A lone histidine stood in a loop at the edge of the binding site, beside a broad surface lined with phenylalanine, leucine and methionine. The target was a globin domain-containing protein from Leptolyngbya sp. 'hensonii', and the binder was a helical miniprotein of 66 residues.

Target sequence: MQAHLLESSLAQIESRREEFSARFYEHLFTLRPDVQPLFSKTNMAEQQRMLMSALYLIVRNCQKPTLFGPMLQGLGSRHIGYGTEGDCFPDMGRALVATFAEYLGDQWSADLETAWLTAFGEISRHMLAGVKQG

Starting binder: SELRRNARQLLREVREMKRESRSGRLIPVQRSMIQFRLMEPEIVYLESGDPEAGRLIREIEDAINN

Predicted structure:
Amino acid sequence: MQAHLLESSLAQIESRREEFSARFYEHLFTLRPDVQPLFSKTNMAEQQRMLMSALYLIVRNCQKPTLFGPMLQGLGSRHIGYGTEGDCFPDMGRALVATFAEYLGDQWSADLETAWLTAFGEISRHMLAGVKQG
Amino acid sequence: SELRRNARQLLREVREMKRESRSGRLIPVQRSMIQFRLMEPEIVYLESGDPEAGRLIREIEDAINN
């Protein structure tokens, strides 16, 4: 059920994905100005494309929750340092939801917000679990 | 491939961050942001099994942790 909500929201912004991904980074930098200098030498068009690719892959793989969970667990166990000072994953989730709300307008709902925040919470929780275990 | 190119670019950025650092190490916010940016390459690697992409991703992970 939640996978369908993620899929439908992403499909609705497909034709505007370049604007959407640029706006996501604007929201992120507003929430966390300390993150913006990390991108000072980055090709932002490439990062925006990588963001959209990651969202599509999340939606494609979240329809297989048994596979998605182990995939995220692997990411967390290999990334020593997750969950330390300056963790910005919750702010990334907030930026994503804000961007979806802006672009979906009347089609945005509490159910869609819960679905996306849950997906980002799962990613963060798996990454933090890997860090704490190490 | 695009996965390999993206991973190489990220590795270059991490190495530059380390060169500009007085300690030669990333601070926690830098590490967290690179780990977020690794999400797409990790998922693509898990789907494709591309061994060169896997090596590049591990090299990035080593660089952010040392």

All structures were computed, and each change in binding reflects how a prediction model rated that variant's interface, with nothing measured. Every design was made from, and compared with, the best one so far, called the parent. Mutations always refer to the binder.

## Design 1: F36->R

The predicted effect of F36->R, in the second helix, was negative. The phenylalanine had rested among target residues F24, L51, F89, M92 and F120, and with arginine the model could not place the binder reliably. A charged group was probably hard to accommodate in such nonpolar surroundings.

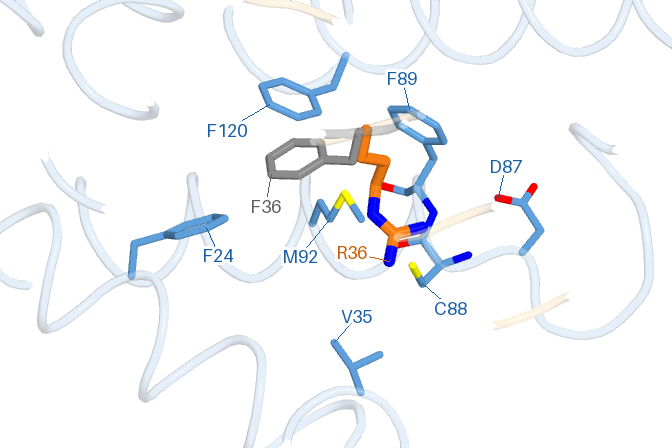
F36->R laid onto the parent's pose near target F24, F89, M92 and F120, with the old side chain gray, the new one orange and target residues blue. Dashes in these pictures mark polar contacts in a single prediction; a bond that most other predictions lack is treated as absent in the text.

## Design 2: V29->L

V29->L, early in the second helix, had a neutral predicted effect. Valine had leaned on target L38, whereas the longer leucine met target V35. One hydrophobic contact apparently stood in for another, and the parent was kept.

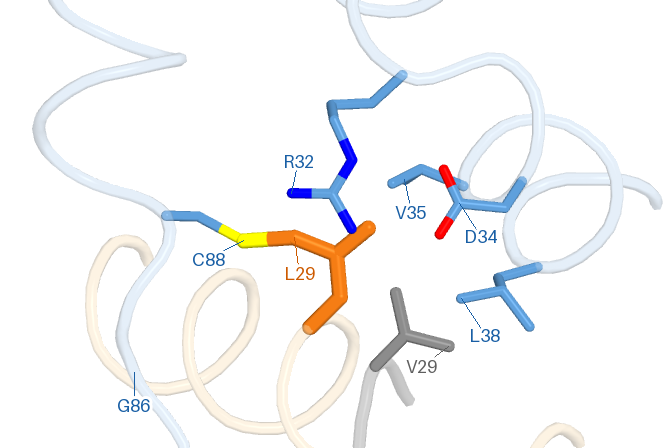
V29->L with target D34, V35 and L38.

## Design 3: I34->A

With I34->A, also in the second helix, the prediction was essentially unchanged. The isoleucine had made no lasting contact with the target, so little was directly at stake. The variant's pose was uncertain, however, which made this weak evidence of tolerance.

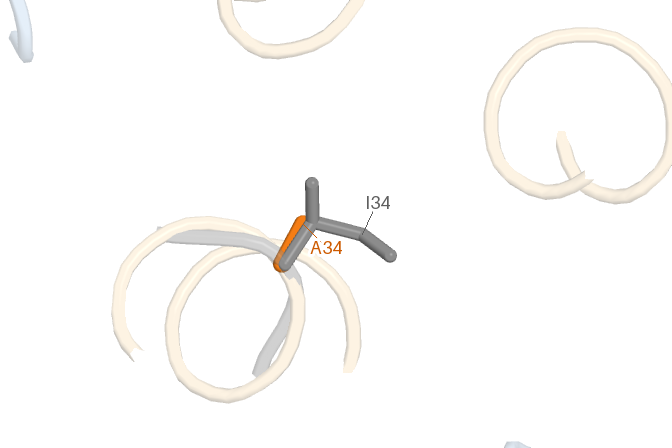
I34->A, with no target residue near enough to be drawn.

## Design 4: E40->I

E40->I, midway along the second helix, had a positive predicted effect. Glutamate had hydrogen-bonded to target S53 and lain against S53 and A54. Isoleucine kept the A54 contact and reached target M50 and L51, nonpolar neighbors that probably suited a branched hydrocarbon better than a carboxylate.

The binder also shifted as a whole. Its Q9, S32 and R37 gained hydrogen bonds to the target backbone at K41, G86 and L38, respectively. Binder E20 lost its salt bridge to target K41, R37 its hydrogen bond to target Q47, and M39 its contact with target I58. The benefit may therefore have extended beyond local packing. This design became the parent.

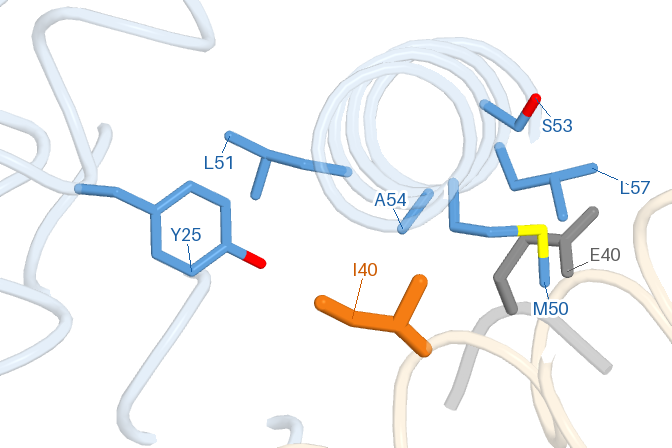
E40->I with target M50, L51, S53 and A54.

## Design 5: F36->L/L46->T

For the second-helix pair F36->L/L46->T, the predicted effect was negative. In the parent, F36 touched target M92, while L46 lay against target M71, L72 and L75. The variant had no dependable pose. Both replacements were smaller and threonine added a hydroxyl, so poorer hydrophobic packing was plausible, but neither mutation could be singled out.

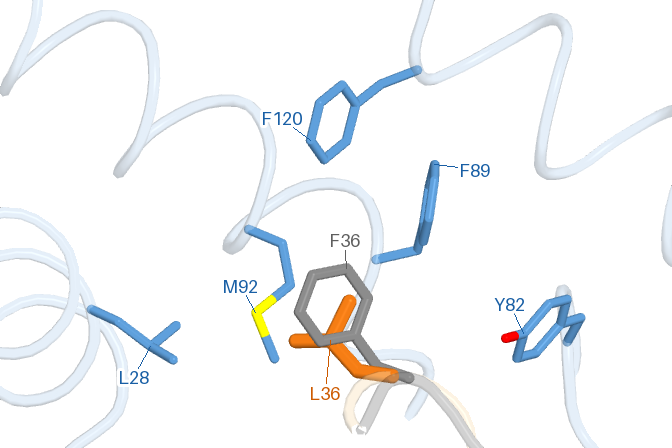
F36->L laid onto the parent's pose near target F89, M92 and F120.

## Design 6: F36->D/L46->V

At the same positions, F36->D/L46->V had a strongly negative predicted effect. Again the model found no convincing arrangement. Aspartate put a charge where the ring had met target M92, and valine shortened the side chain facing target M71, L72 and L75. Burial of that charge would agree with the arginine result, although the valine may have contributed.

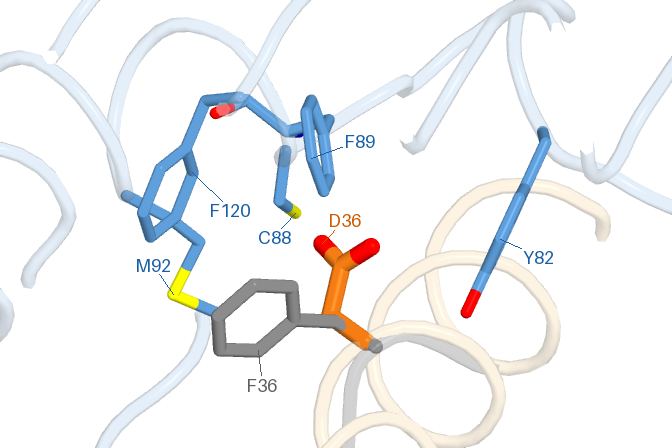
F36->D laid onto the parent's pose near target F89, M92 and F120.

## Design 7: E16->Q

The prediction hardly moved with E16->Q, in the first helix. Glutamate had formed a salt bridge with target K41, which the uncharged glutamine only grazed, and binder M39 gained a contact with target M127. The ion pair seemed dispensable, as those open to water often are.

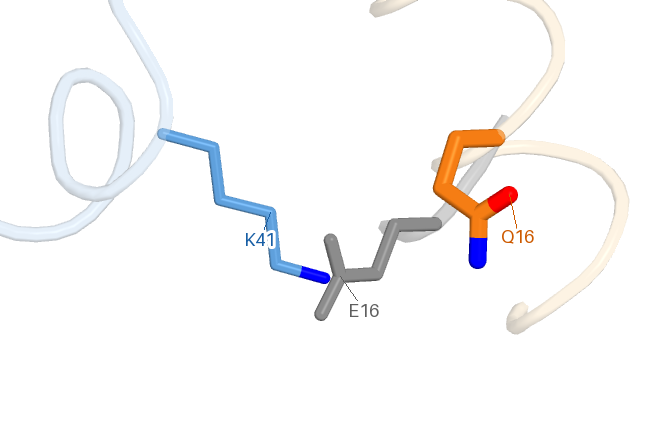
E16->Q with target K41.

## Design 8: Q35->W

Q35->W placed a large ring on the second helix, with a neutral predicted effect. Glutamine had touched target Y82 and hydrogen-bonded to the target backbone at I80. Tryptophan instead lay against target L75 and the site's histidine, H79, to which it also hydrogen-bonded. Binder M39 and L46 picked up target M127 and F68, respectively. The new contacts apparently did no more than replace the old, and the parent stayed.

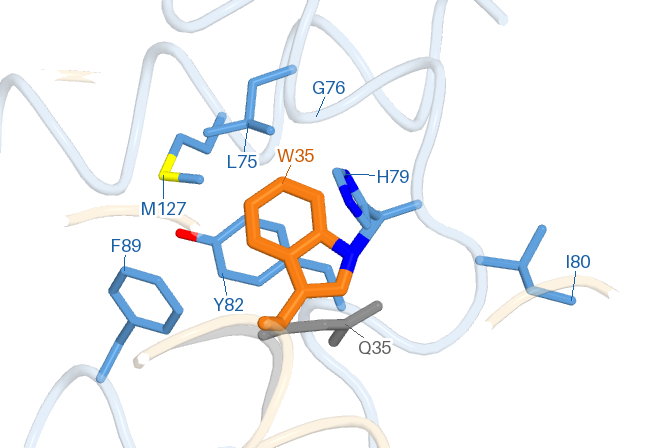
Q35->W with target L75, H79, I80 and Y82.

## Design 9: I57->V

In the third helix, I57->V made no appreciable difference to the prediction. Neither side chain held a steady contact with the target. Elsewhere, binder E2 came close to the like-charged target E46, at no evident cost.

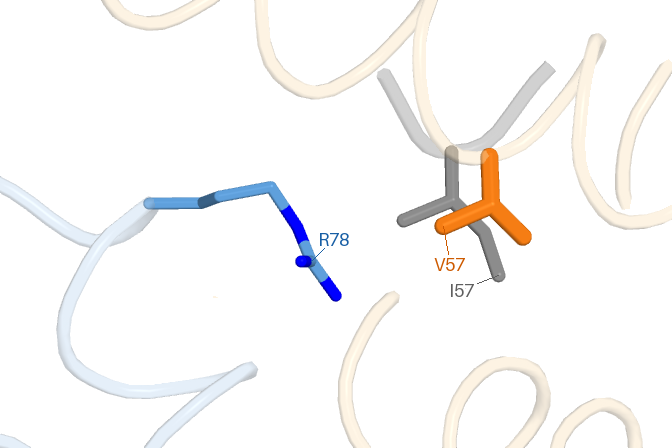
I57->V with target R78.

## Design 10: E2->L/N6->Q

The predicted effect of E2->L/N6->Q, at the start of the first helix, was neutral. Leucine gave up the glutamate's salt bridge to target R49, kept touching target E46 and added target M50. Glutamine stayed on M50 but hydrogen-bonded to target E46, where asparagine had bonded to target Q47. These exchanges may have offset each other, or each may have mattered little.

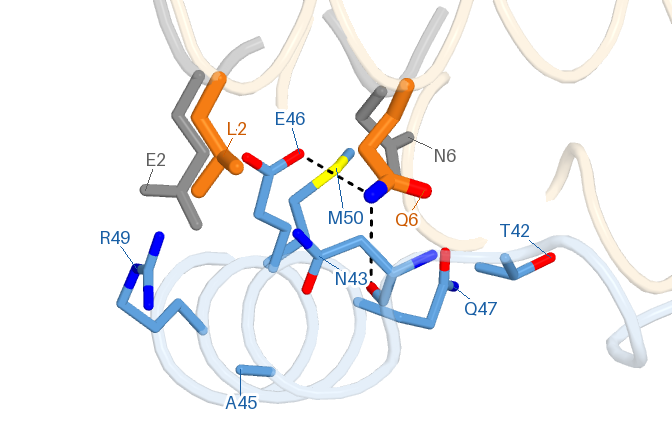
E2->L/N6->Q with target E46, Q47, R49 and M50.

## Design 11: N6->A/Q9->H

N6->A/Q9->H, about a turn apart on the first helix, had a strongly positive predicted effect. Alanine gave up the asparagine's hydrogen bond to target Q47, sat against target E46 and M50, and bonded to E46 through its own backbone. Histidine also hydrogen-bonded to E46, replacing the glutamine's link to the target backbone at K41. Binder Q35 lost its packing on target Y82, and R37 its bond to the backbone of target L38.

A small side chain may have let the helix settle while the imidazole engaged the carboxylate, but the two contributions were not separated. Both mutations passed into the new parent.

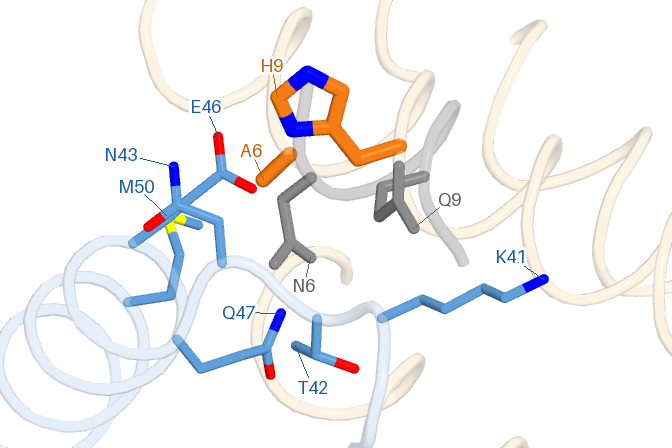
N6->A/Q9->H with target K41, E46, Q47 and M50.

## Design 12: M17->R

Further along the first helix, M17->R had a negative predicted effect. Methionine had covered target L38, whereas arginine hydrogen-bonded to target S40 and the backbone of target P37. Binder Q35 regained target Y82, but S32 and R37 lost their packing on target D87 and T42, respectively. The added polar bonds probably failed to make up for the lost hydrophobic contact.

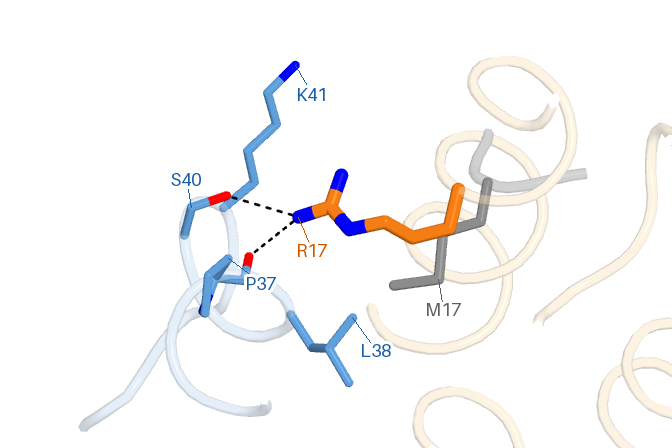
M17->R with target P37, L38 and S40.

## Design 13: S32->A

Removing a hydroxyl from the second helix with S32->A gave a negative predicted effect. Serine had nestled against target D87 and hydrogen-bonded to the backbone of target C88, while alanine merely touched target E85. Binder M33 lost target C88, although F36 and M39 gained target L28 and M92, respectively. The hydroxyl appeared to help fasten the helix to this loop.

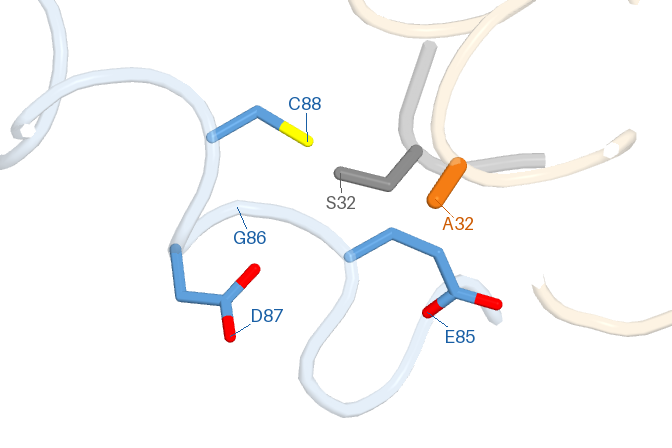
S32->A with target E85, D87 and C88.

## Design 14: S32->L

For S32->L, the predicted effect was strongly negative. Leucine touched target D87 and C88 but, like alanine, could not supply the serine's hydrogen bond. Binder M33 again lost C88, and new contacts from F36 to target L28, F39 and C88 did not compensate. The greater penalty suggested that nonpolar bulk beside the loop compounded the loss of the hydroxyl.

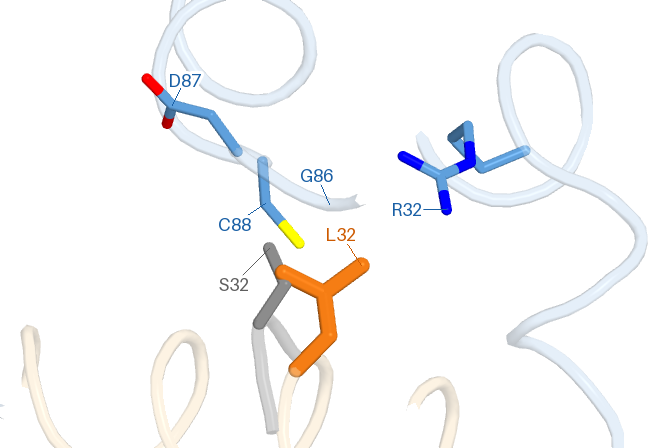
S32->L with target G86, D87 and C88.

## Design 15: E42->Y

E42->Y, in the second helix, proved negative in its predicted effect. Glutamate had touched target L75. Tyrosine kept that contact and added packing and a hydrogen bond with target M71, through the backbone of M71 in the case of the bond. Meanwhile binder L46 lost target L75, and A6 its hydrogen bond to target E46. The ring may have displaced its neighbor, but the contacts did not clearly explain the result.

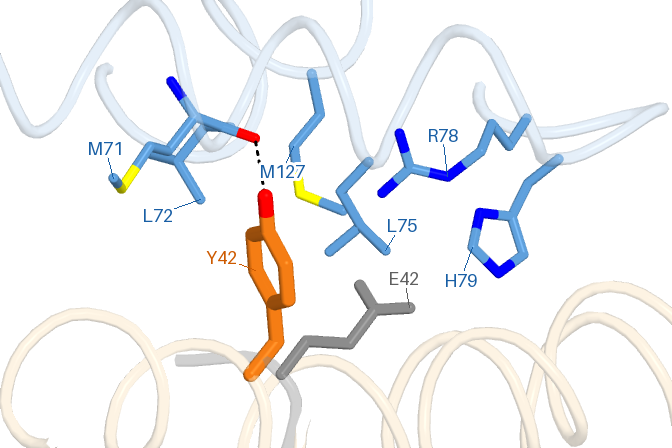
E42->Y with target M71, L72 and L75.

## Design 16: I40->N

A strongly negative predicted effect followed I40->N, in the second helix. Isoleucine had fitted against target M50 and L51, and the asparagine variant could not be positioned with confidence. Together with the original glutamate, this suggested that polar groups were poorly suited to the patch.

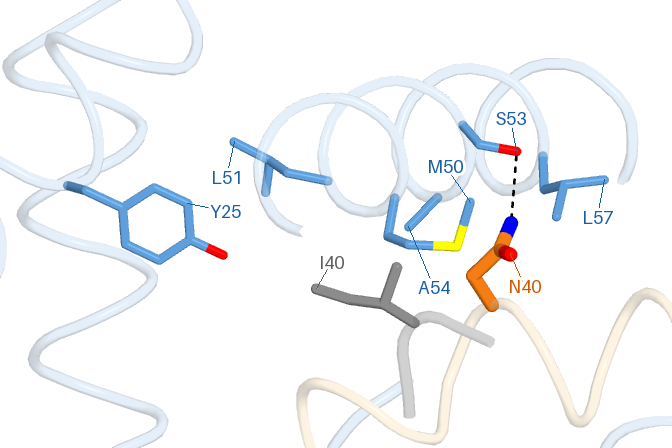
I40->N with target M50, L51 and A54.

## Design 17: P41->L

At the next position, P41->L had a strongly positive predicted effect. Proline had only brushed target M50, whereas leucine packed against it. Binder R37 and V44 gained packing on target Q47 and A54, respectively, while R37 left target T42, I43 left target L57, and A6 lost its bond to target E46. Besides adding hydrophobic surface, leucine restored the backbone NH that proline lacks, which may have made the helix more regular. The mutation was kept.

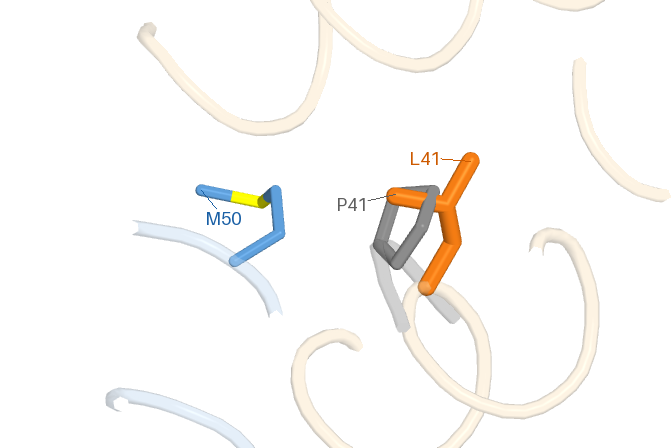
P41->L with target M50.

## The resulting binder

Design 17 was the best overall, carrying N6->A/Q9->H/E40->I/P41->L. Its interface was modelled with confidence, and its predicted binding was far better than that of the starting binder.

Final binder: SELRRAARHLLREVREMKRESRSGRLIPVQRSMIQFRLMILEIVYLESGDPEAGRLIREIEDAINN

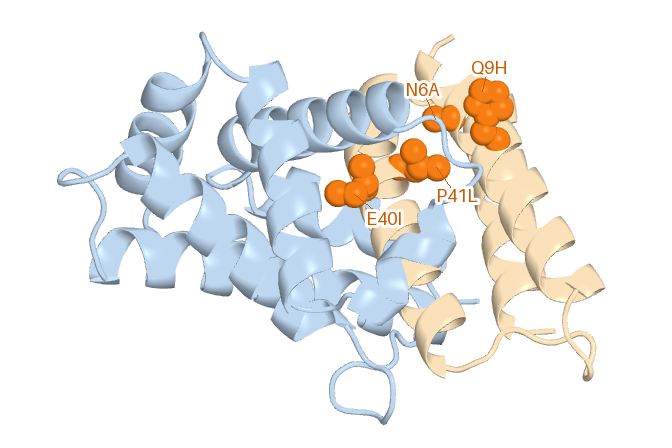
The final complex, with the target pale blue, the binder pale orange and the side chains that differ from the start as orange spheres.

The predictions favored a largely hydrophobic second helix. At its center, binder F36 met target F24, F89 and M92, I40 met target M50 and L51, and L41 added to the cover on M50. Binder M33, M39, I43 and V44 extended this face but were never varied, and L46, on target M71 and L72, was changed only together with F36.

Around that core, the predictions favored a small hydrogen-bonding side chain at binder position 32, facing target D87 and C88, and methionine over arginine at position 17, against target L38. They also favored alanine at 6 and histidine at 9, as a pair, beside target E46. The substitutions tried at binder positions 16, 29, 35 and 57 made little difference.

The choices to avoid, according to the model, were a charge at binder position 36, a polar side chain at 40, proline at 41, tyrosine at 42, and loss of the hydroxyl at 32, especially in exchange for nonpolar bulk.